The target is a DUF861 domain-containing protein from Pseudomonadota, possibly just one domain of the full protein.

Target sequence: MIAGAPEVQVRNFFTDPSQQFFAGRWSATRGKWRVRYTENELCVMTSGRVTIESVTGERSSFGPGEAFVVPAGFAGTWEVVEDCSKIYAVFEARP

The site spans the N-terminal stretch from Ile2 to Val10, the strand from Trp33 to Arg36 with the loop after it, and a patch around Tyr88. The binder is an antibody Fv.

Starting design: VH: EVQLVESGGGLVQPGGSLRLSCAASGFPYRSGAWHWVRQAPGKGLEWVAATIASSGDTTYADSVKGRFTISADTSKNTAYLQMNSLRAEDTAVYYCAREFERFMYLLAYWGQGTLVTVSS VL: DIQMTQSPSSLSASVGDRVTITCRASQSIDYALAWYQQKPGKAPKLLIYSARRLQSGVPSRFSGSRSGTDFTLTISSLQPEDFATYYCQQYDDSITFGQGTKVEIK

In silico complex, binder last:
């Protein structure tokens, strides 16, 4: 389910040679959308506010300066409550 | 940058089989599903199948259920579409697509397509 | 199943014209609507997502809007390179395409 009209910008500034580790900057305007993760992602919020809700209803909210991990296998929603930005690092494990 | 390259298309007789491949490179995130979308000559776009490589979850359009199998190999960053029991109406350009920035079902990245012709 | 009804099927216009293409969803999809441009022999290119947000690199003459379940793609001043077929796509809980609108430049 999507709510609002979110707009997203991404600037990935590093991908390691194995293509398993990625780092960069991300921003989005207010909105809500469904997500699913196949990678582990560290998010460090630099502005705004987001709410992350799992398909089982567990909710967490994060603002500027707060860090969190969305683990591989997560399914749920991202809601951008206030136009936001983050620095991210992503790791995708391989067998 | 981001590239999706399809291969494996060709001419095949009705009832035959064909296996398509889609190789990805330059993708900043590996999240999201792999999708196949086809387009019959002179016609519109039709979604065919999707898979999540890590979980193996798959979904199919009713028109291809039981005949097509989508899969992915995360170690090769490649998706496949096994097409069996092909029919004339399966003739189309087959596009591989990936989702935009974890937006489920929003297809931002597309390959060039590979033509499948099913004809006697 | 969410159905997307796109109109018109085709249109002809002159360079400089304002062109409007519409798409109607059979049920509410909020803002989960994308517009694609496809030139002959090429893959679709994402123009607009979230009903009204321009994808990076898309000229500002393209815009999108929503009124309930009715969605509009507008080209404010048609250019020769805008000759193409345009598709809407809903992505609320699945993937459904409109049937397409062919834009021909006189």
């Amino acid at each position: 389910m999507i709510a609002g009209a979110p707009e997203v910008q991404v600037r990935n500034f590093f991908t390691d040679p194995s293509q398993q580790f990625f780092a960069g900057r991300w921003s989005a305007t207010r909105g809500k959308w469904r997500v699913r993760y196949t990678e582990n992602e560290l998010c460090v919020m630099t502005s705004g506010r987001v709410t992350i809700e799992s398909v089982t209803g567990e909710r967490s909210s994060f603002g500027p300066g707060e860090a969190f991990v969305v683990p591989a296998g997560f399914a749920g929603t991202w809601e951008v409550v206030e136009d936001c930005s983050k620095i991210y690092a992503v790791f995708e494990a391989r067998p | 940058e981001v590239q999706l390259v399809e291969s494996g298309g060709g001419l095949v007789q009705p009832g035959g089989s064909l296996r398509l491949s889609c190789a990805a490179s330059g993708f900043p995130y590996r999240s999201g599903a792999w999708h196949w979308v086809r387009q019959a000559p002179g016609k519109g776009l039709e979604w065919v199948a999707a898979t999540i490589a890590s979980s193996g979850d798959t979904t199919y359009a009713d028109s291809v259920k039981g005949r097509f199998t989508i899969s992915a190999d995360t170690s090769k960053n490649t998706a496949y579409l096994q097409m069996n029991s092909l029919r004339a109406e399966d003739t189309a350009v087959y596009y591989c697509a990936r989702e935009f920035e974890r937006f489920m079902y929003l297809l931002a990245y597309w390959g060039q397509g590979t033509l499948v012709t099913v004809s006697s | 199943d969410i159905q997307m009804t796109q109109s018109p099927s085709s249109l002809s216009a002159s360079v400089g014209d304002r062109v409007t293409i519409t798409c109607r969803a059979s049920q509410s999809i909020d803002y989960a609507l994308a517009w694609y441009q496809q030139k002959p022999g090429k893959a679709p290119k994402l123009l607009i997502y979230s009903a009204r947000r321009l994808q990076s690199g898309v000229p500002s003459r393209f815009s999108g809007s929503r009124s309930g379940t009715d969605f509009t793609l507008t080209i404010s001043s048609l250019q020769p390179e805008d000759f193409a077929t345009y598709y809407c796509q809903q992505y609320d809980d699945s993937i459904t395409f409109g049937q397409g609108t062919k834009v021909e430049i006189k």

H: and L: mark heavy- and light-chain residues, numbered sequentially along each chain, and residues without a prefix belong to the target. All structures here are computed, so every effect on binding is a prediction rather than a measurement. Each trial mutates the best design so far, called the reference, and is compared with it.

Q: Is H:Ala33Trp/L:Ala32Ile predicted to be tolerated without loss of affinity?

A: Yes, predicted affinity is about unchanged, and the reference stays. H:Trp33 only grazes Arg36 and L:Ile32 rests on Ile2, just as the alanines do. Elsewhere, new salt bridges, including H:Asp57 to Arg36, may offset lost packing by H:Tyr29 and H:Ile52.

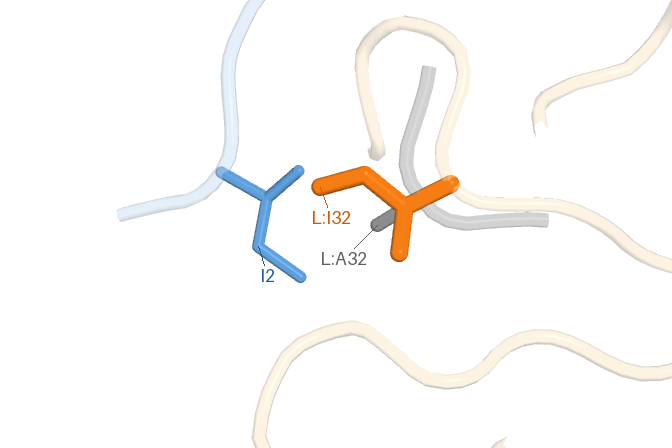
L:Ala32Ile beside Ile2, with the old side chain gray, the new one orange and target residues blue. Only one of the repeated predictions is pictured each time, with dashes for its possible hydrogen bonds; the text counts only contacts that most of the models share.

Q: What is the predicted outcome of H:Phe103Arg/L:Tyr49Gln for complex formation?

A: Complex formation is predicted to be strongly disfavoured, with no reliable binding mode. In the reference, H:Phe103 sits against Pro6, Val8 and Trp33, a nonpolar patch that probably suits arginine poorly. L:Tyr49 lies along Glu7 and hydrogen-bonds to the Val8 backbone. Either replacement could be responsible.

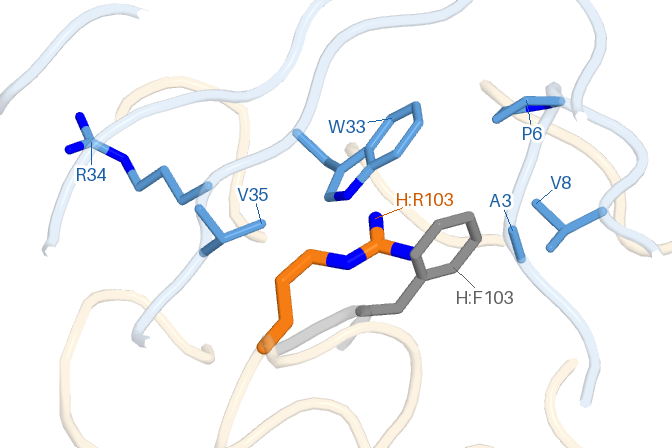
H:Phe103Arg with Pro6, Val8 and Trp33.

Q: How does H:Tyr29Met/L:Asp93Glu affect predicted binding strength?

A: Predicted strength is essentially unaffected, so neither mutation is kept. Methionine gives up the tyrosine's packing against Tyr88 and Val90, while the longer L:Glu93 forms a salt bridge with Arg34, which the aspartate only brushes. The loss and gain may cancel.

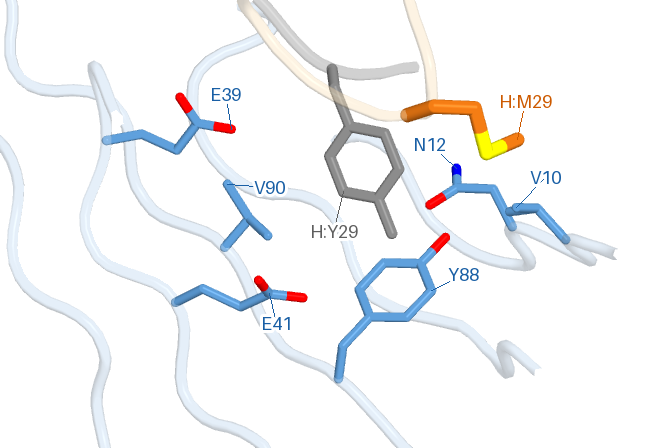
H:Tyr29Met near Tyr88 and Val90.

Q: Is H:Ala33Pro/H:Ser54Gly expected to be tolerated?

A: Yes, and predicted affinity even improves, making this the new reference. Neither new residue holds a steady contact, whereas the alanine grazes Arg36 and the serine rests on Thr38. New hydrogen bonds link the H:Gly32 backbone to Thr38 and L:Asp30 to the Ala3 backbone, so the benefit may come indirectly, through loop shape.

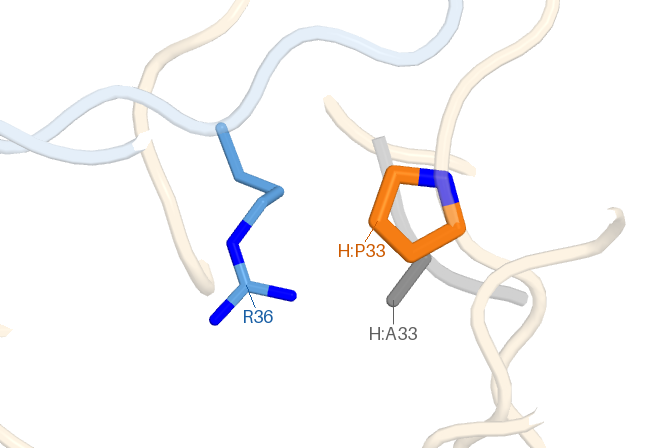
H:Ala33Pro near Arg36.

Q: What does H:Ser31Tyr/L:Arg52Asp do to modelled complex formation?

A: It is predicted to be strongly disfavoured, and the model finds no convincing placement. H:Ser31 hydrogen-bonds to Glu92 and, through its backbone, to Glu39, where tyrosine may be too bulky. L:Arg52 leans on Ala5, and an aspartate there might be repelled by nearby Glu7. The two effects cannot be separated.

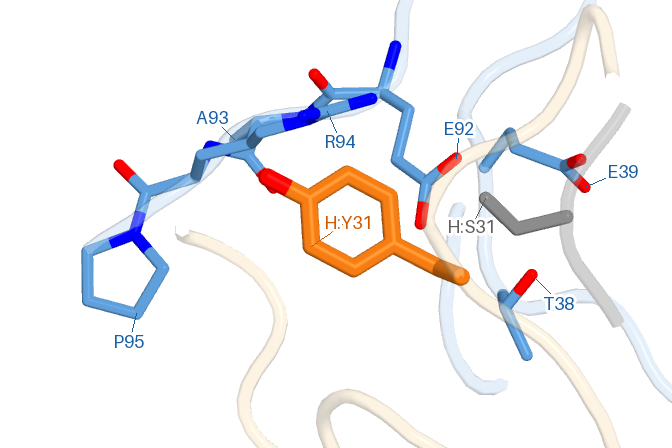
H:Ser31Tyr laid onto the earlier design's pose, near Glu39 and Glu92.

Q: What is the impact of H:Phe27Tyr/L:Tyr31Lys on predicted binding strength?

A: Predicted strength falls sharply, leaving no dependable model of the complex. H:Phe27 only skims Gln19 and Phe22, but L:Tyr31 lies against Gly4 and Ala5. Exchanging that flat ring for a flexible, charged chain is a plausible cause, though it is not isolated.

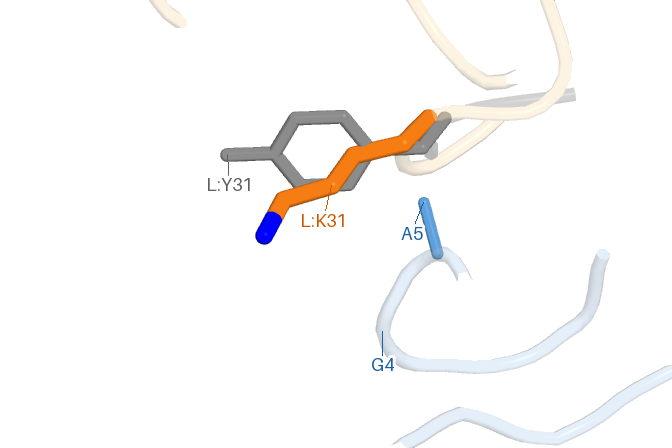
L:Tyr31Lys beside Gly4 and Ala5.

Q: Is H:Arg102Gly tolerated without loss of predicted affinity?

A: Yes, and predicted affinity improves greatly, so this becomes the reference. The arginine in CDR-H3 contacts Tyr37 and forms salt bridges with Glu39 and Glu41, while glycine hardly reaches the target. However, H:Tyr29 now meets Trp26 and hydrogen-bonds to Glu41, and the H:Gly26 backbone bonds to Gln19. The arginine probably occupies space that CDR-H1 can use better.

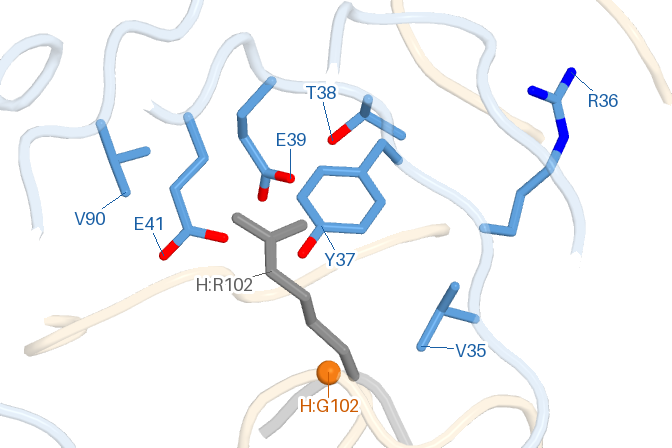
H:Arg102Gly with Tyr37, Glu39 and Glu41.

Q: What outcome is predicted for complex formation with H:Met104Pro?

A: Complex formation is predicted to be heavily disfavoured. Methionine lies along Arg34, Val35 and Arg36, and its backbone hydrogen-bonds to that of Arg34. Proline, short and lacking an amide hydrogen, keeps only the packing against Arg34, and the L:Asp92 backbone loses its bond to that residue too. This likely loosens the hold on the strand.

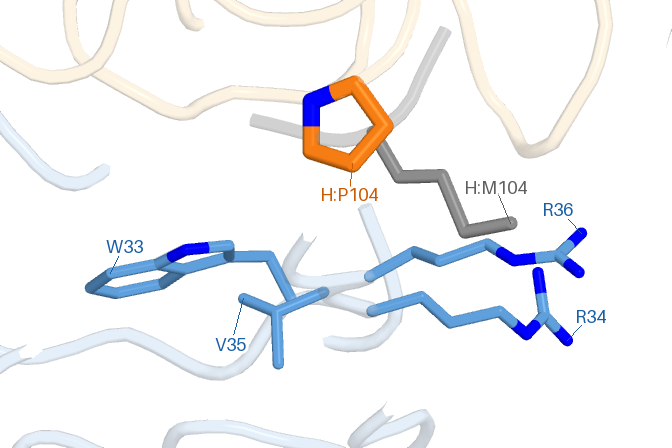
H:Met104Pro along the strand from Trp33 to Arg36.

Q: How does predicted binding strength respond to L:Ser50Thr/L:Arg53Ile?

A: Predicted strength decreases greatly. Threonine preserves the serine's contacts with Ala5 and Pro6, including the hydrogen bond to the Pro6 backbone. Isoleucine still touches Glu7 but cannot reproduce the arginine's salt bridge to it or its hydrogen bond to the Ala5 backbone. That makes L:Arg53Ile the likelier cause.

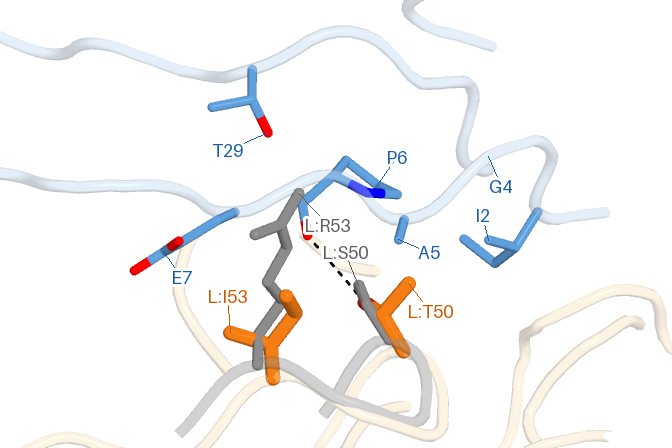
L:Ser50Thr/L:Arg53Ile beside Ala5, Pro6 and Glu7.

Q: Is H:Gly54Tyr/H:Phe103Met predicted to be tolerated?

A: Yes, with predicted affinity about level, and the reference stands. H:Tyr54 reaches Thr38 and Ala72, where glycine has no steady contact. H:Met103 keeps Trp33 but lets go of Pro6 and Val8. Methionine may be an adequate nonpolar substitute, or the tyrosine may be compensating.

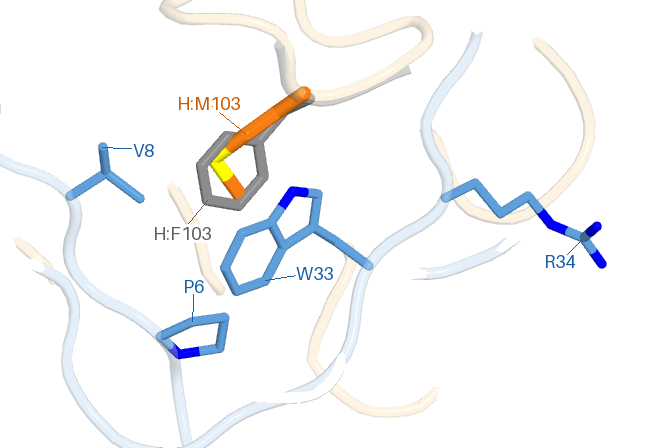
H:Phe103Met with Pro6, Val8 and Trp33.

Q: What is the predicted effect of L:Asp92Trp on complex formation?

A: Complex formation is predicted to be disfavoured. Tryptophan retains the backbone hydrogen bond to Arg34 and adds packing against Ile2, so the contacts do not explain the decline. Removing a negative charge near Arg34 may contribute.

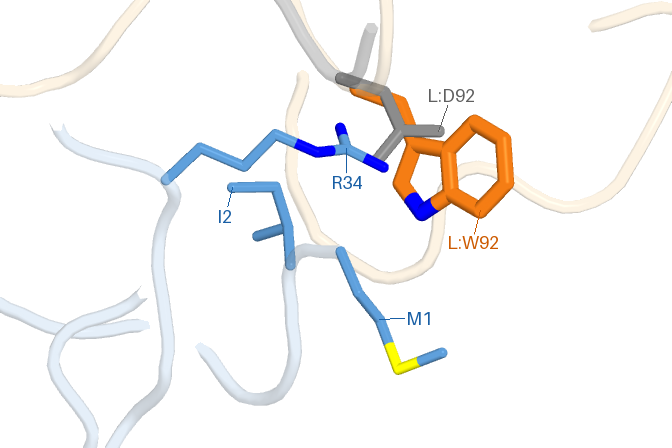
L:Asp92Trp near Ile2 and Arg34.

Q: What impact does H:Gly32Pro/L:Tyr31Phe have on predicted binding strength?

A: Predicted strength drops steeply. L:Phe31 covers Gly4 and Ala5 as tyrosine does. H:Pro32 loses the glycine's faint touch on Glu39, H:Arg30 replaces H:Tyr29 at Glu41, and the H:Gly26 bond to Gln19 disappears. The rigid proline may be forcing CDR-H1 into a less useful shape.

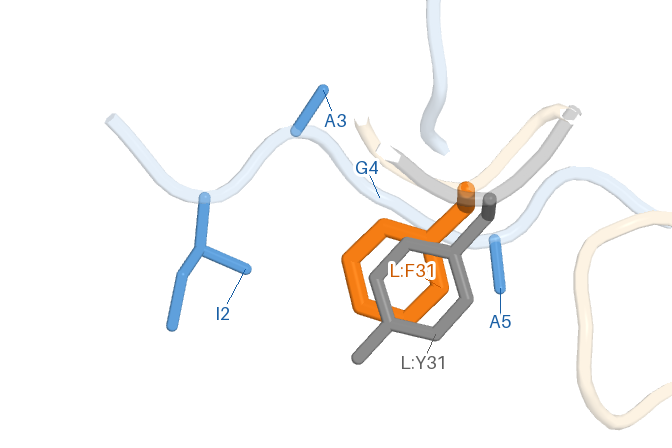
L:Tyr31Phe beside Gly4 and Ala5.

Q: Is H:Ile52Glu tolerated without a predicted loss of affinity?

A: Yes, predicted affinity stays about the same, and the mutation is not kept. Glutamate preserves the isoleucine's packing against Arg36 and Thr38 and adds a salt bridge with Arg36. The cost of pulling charged groups away from water may cancel that attraction.

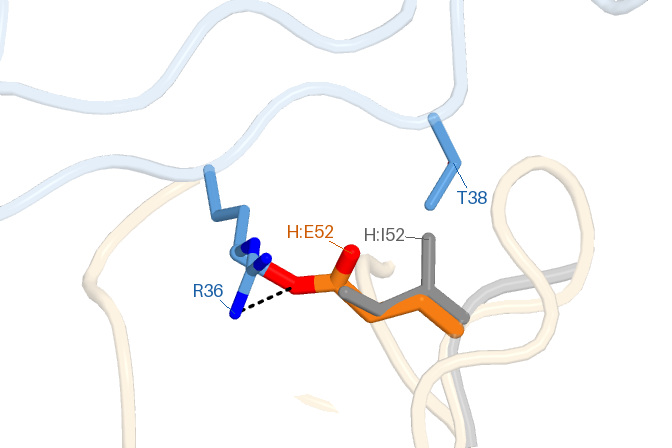
H:Ile52Glu with Arg36 and Thr38.

Q: How is complex formation predicted to fare with H:Phe27Ala/L:Ala32Met?

A: Complex formation is predicted to be favoured, and this becomes the reference. The phenylalanine only skims Gln19 and Phe22, whereas the H:Ala27 backbone takes over the Gln19 hydrogen bond from H:Gly26. L:Met32 lies against Arg34 instead of Ile2, and L:Asp92 gains a salt bridge with Arg34. A firmer hold on that arginine may explain the gain, but neither mutation is tested alone.

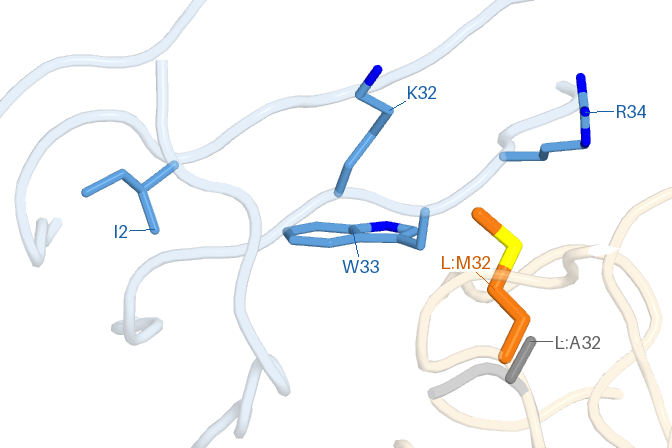
L:Ala32Met with Ile2 and Arg34.

Q: What does H:Ser31Ala/H:Gly54Ala do to predicted binding strength?

A: Predicted strength is essentially unaffected, and the reference stays. H:Ser31 by now only brushes Glu39, as does its replacement. H:Ala54 skims Thr38 and the target's C-terminal tail, where glycine just grazes Pro95. Both positions seem peripheral enough to accept small changes.

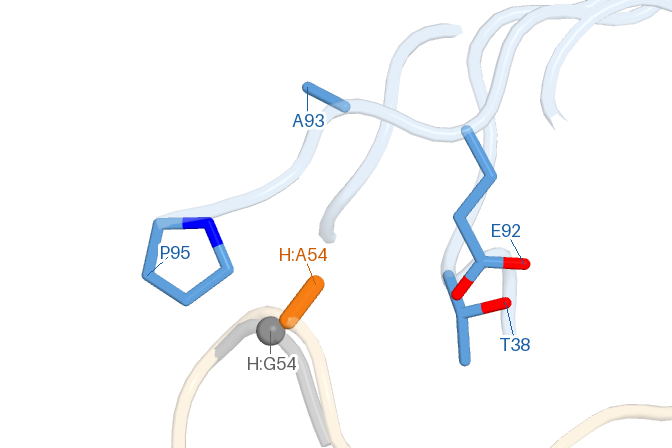
H:Gly54Ala near Thr38, Glu92, Ala93 and Pro95.

Q: Is L:Tyr31Phe alone predicted to be tolerated?

A: Yes, with predicted affinity about unchanged, so the reference keeps its tyrosine. Both rings lie against Gly4 and Ala5, and the hydroxyl appears dispensable. Although the reference has since changed, this points to H:Gly32Pro as the cause of the earlier pair's decline.

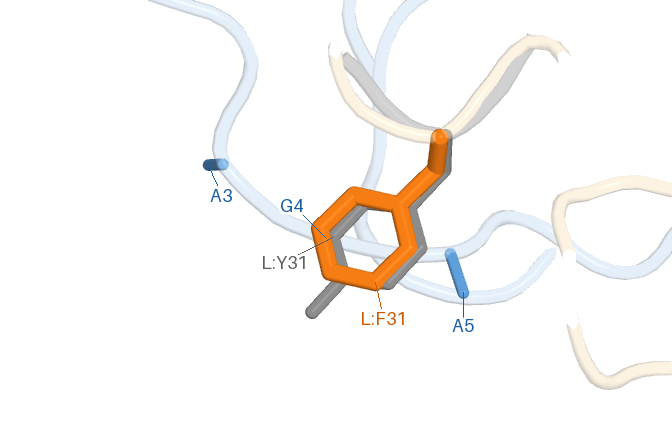
L:Tyr31Phe with Ala3, Gly4 and Ala5.

Q: What outcome for complex formation is predicted with H:Phe103Met/L:Arg53Lys?

A: Complex formation is predicted to be strongly disfavoured. Methionine keeps Trp33 but loses Val8. Lysine touches Ala5 and Glu7, yet despite its charge it makes neither the arginine's hydrogen bond nor its salt bridge. Since H:Phe103Met is tolerated in an earlier pairing, losing the arginine's forked guanidinium group is the likelier cause.

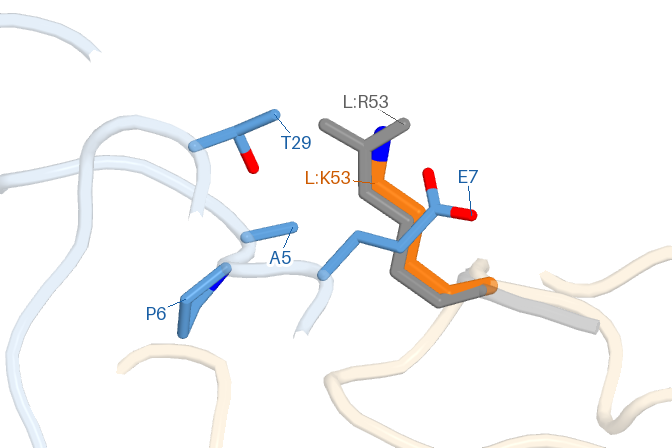
L:Arg53Lys beside Ala5, Pro6 and Glu7.

The best design overall carries H:Phe27Ala/H:Ala33Pro/H:Ser54Gly/H:Arg102Gly/L:Ala32Met. It is predicted to bind far better than the starting design, with a confidently modelled interface.

Final design: VH: EVQLVESGGGLVQPGGSLRLSCAASGAPYRSGPWHWVRQAPGKGLEWVAATIAGSGDTTYADSVKGRFTISADTSKNTAYLQMNSLRAEDTAVYYCAREFEGFMYLLAYWGQGTLVTVSS VL: DIQMTQSPSSLSASVGDRVTITCRASQSIDYMLAWYQQKPGKAPKLLIYSARRLQSGVPSRFSGSRSGTDFTLTISSLQPEDFATYYCQQYDDSITFGQGTKVEIK

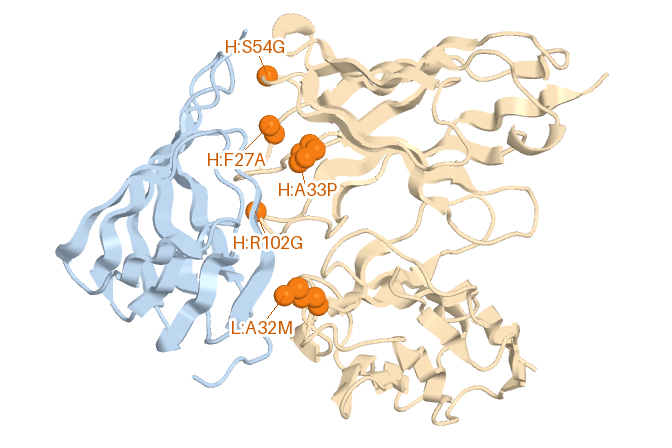
The final complex, with the target pale blue, the binder pale orange and side chains that differ from the start shown as orange spheres.

The predictions favour a binder that holds both the target's N-terminal stretch and its Trp33 to Arg36 strand. Along the first, they favour an aromatic ring at L:31 over Gly4 and Ala5, hydroxyls at L:49 and L:50 for backbone hydrogen bonds, and arginine at L:53 for Ala5 and Glu7. Along the second, they favour a nonpolar H:103 against Trp33, methionine at H:104 with its backbone bonded to Arg34, and aspartate at L:92 with L:Met32 nearby. Glycine at H:102 gives the clearest predicted gain from one mutation, apparently by letting H:Tyr29 settle against Trp26 and Glu41.

The predictions argue against proline at H:104 and tryptophan at L:92. With less certainty, because these come in pairs, they also argue against proline at H:32, positive charge at H:103 or L:31, and replacing L:Arg53, even with lysine. An added salt bridge is no guarantee of better predicted binding here, and a side chain that makes them can still be worth removing.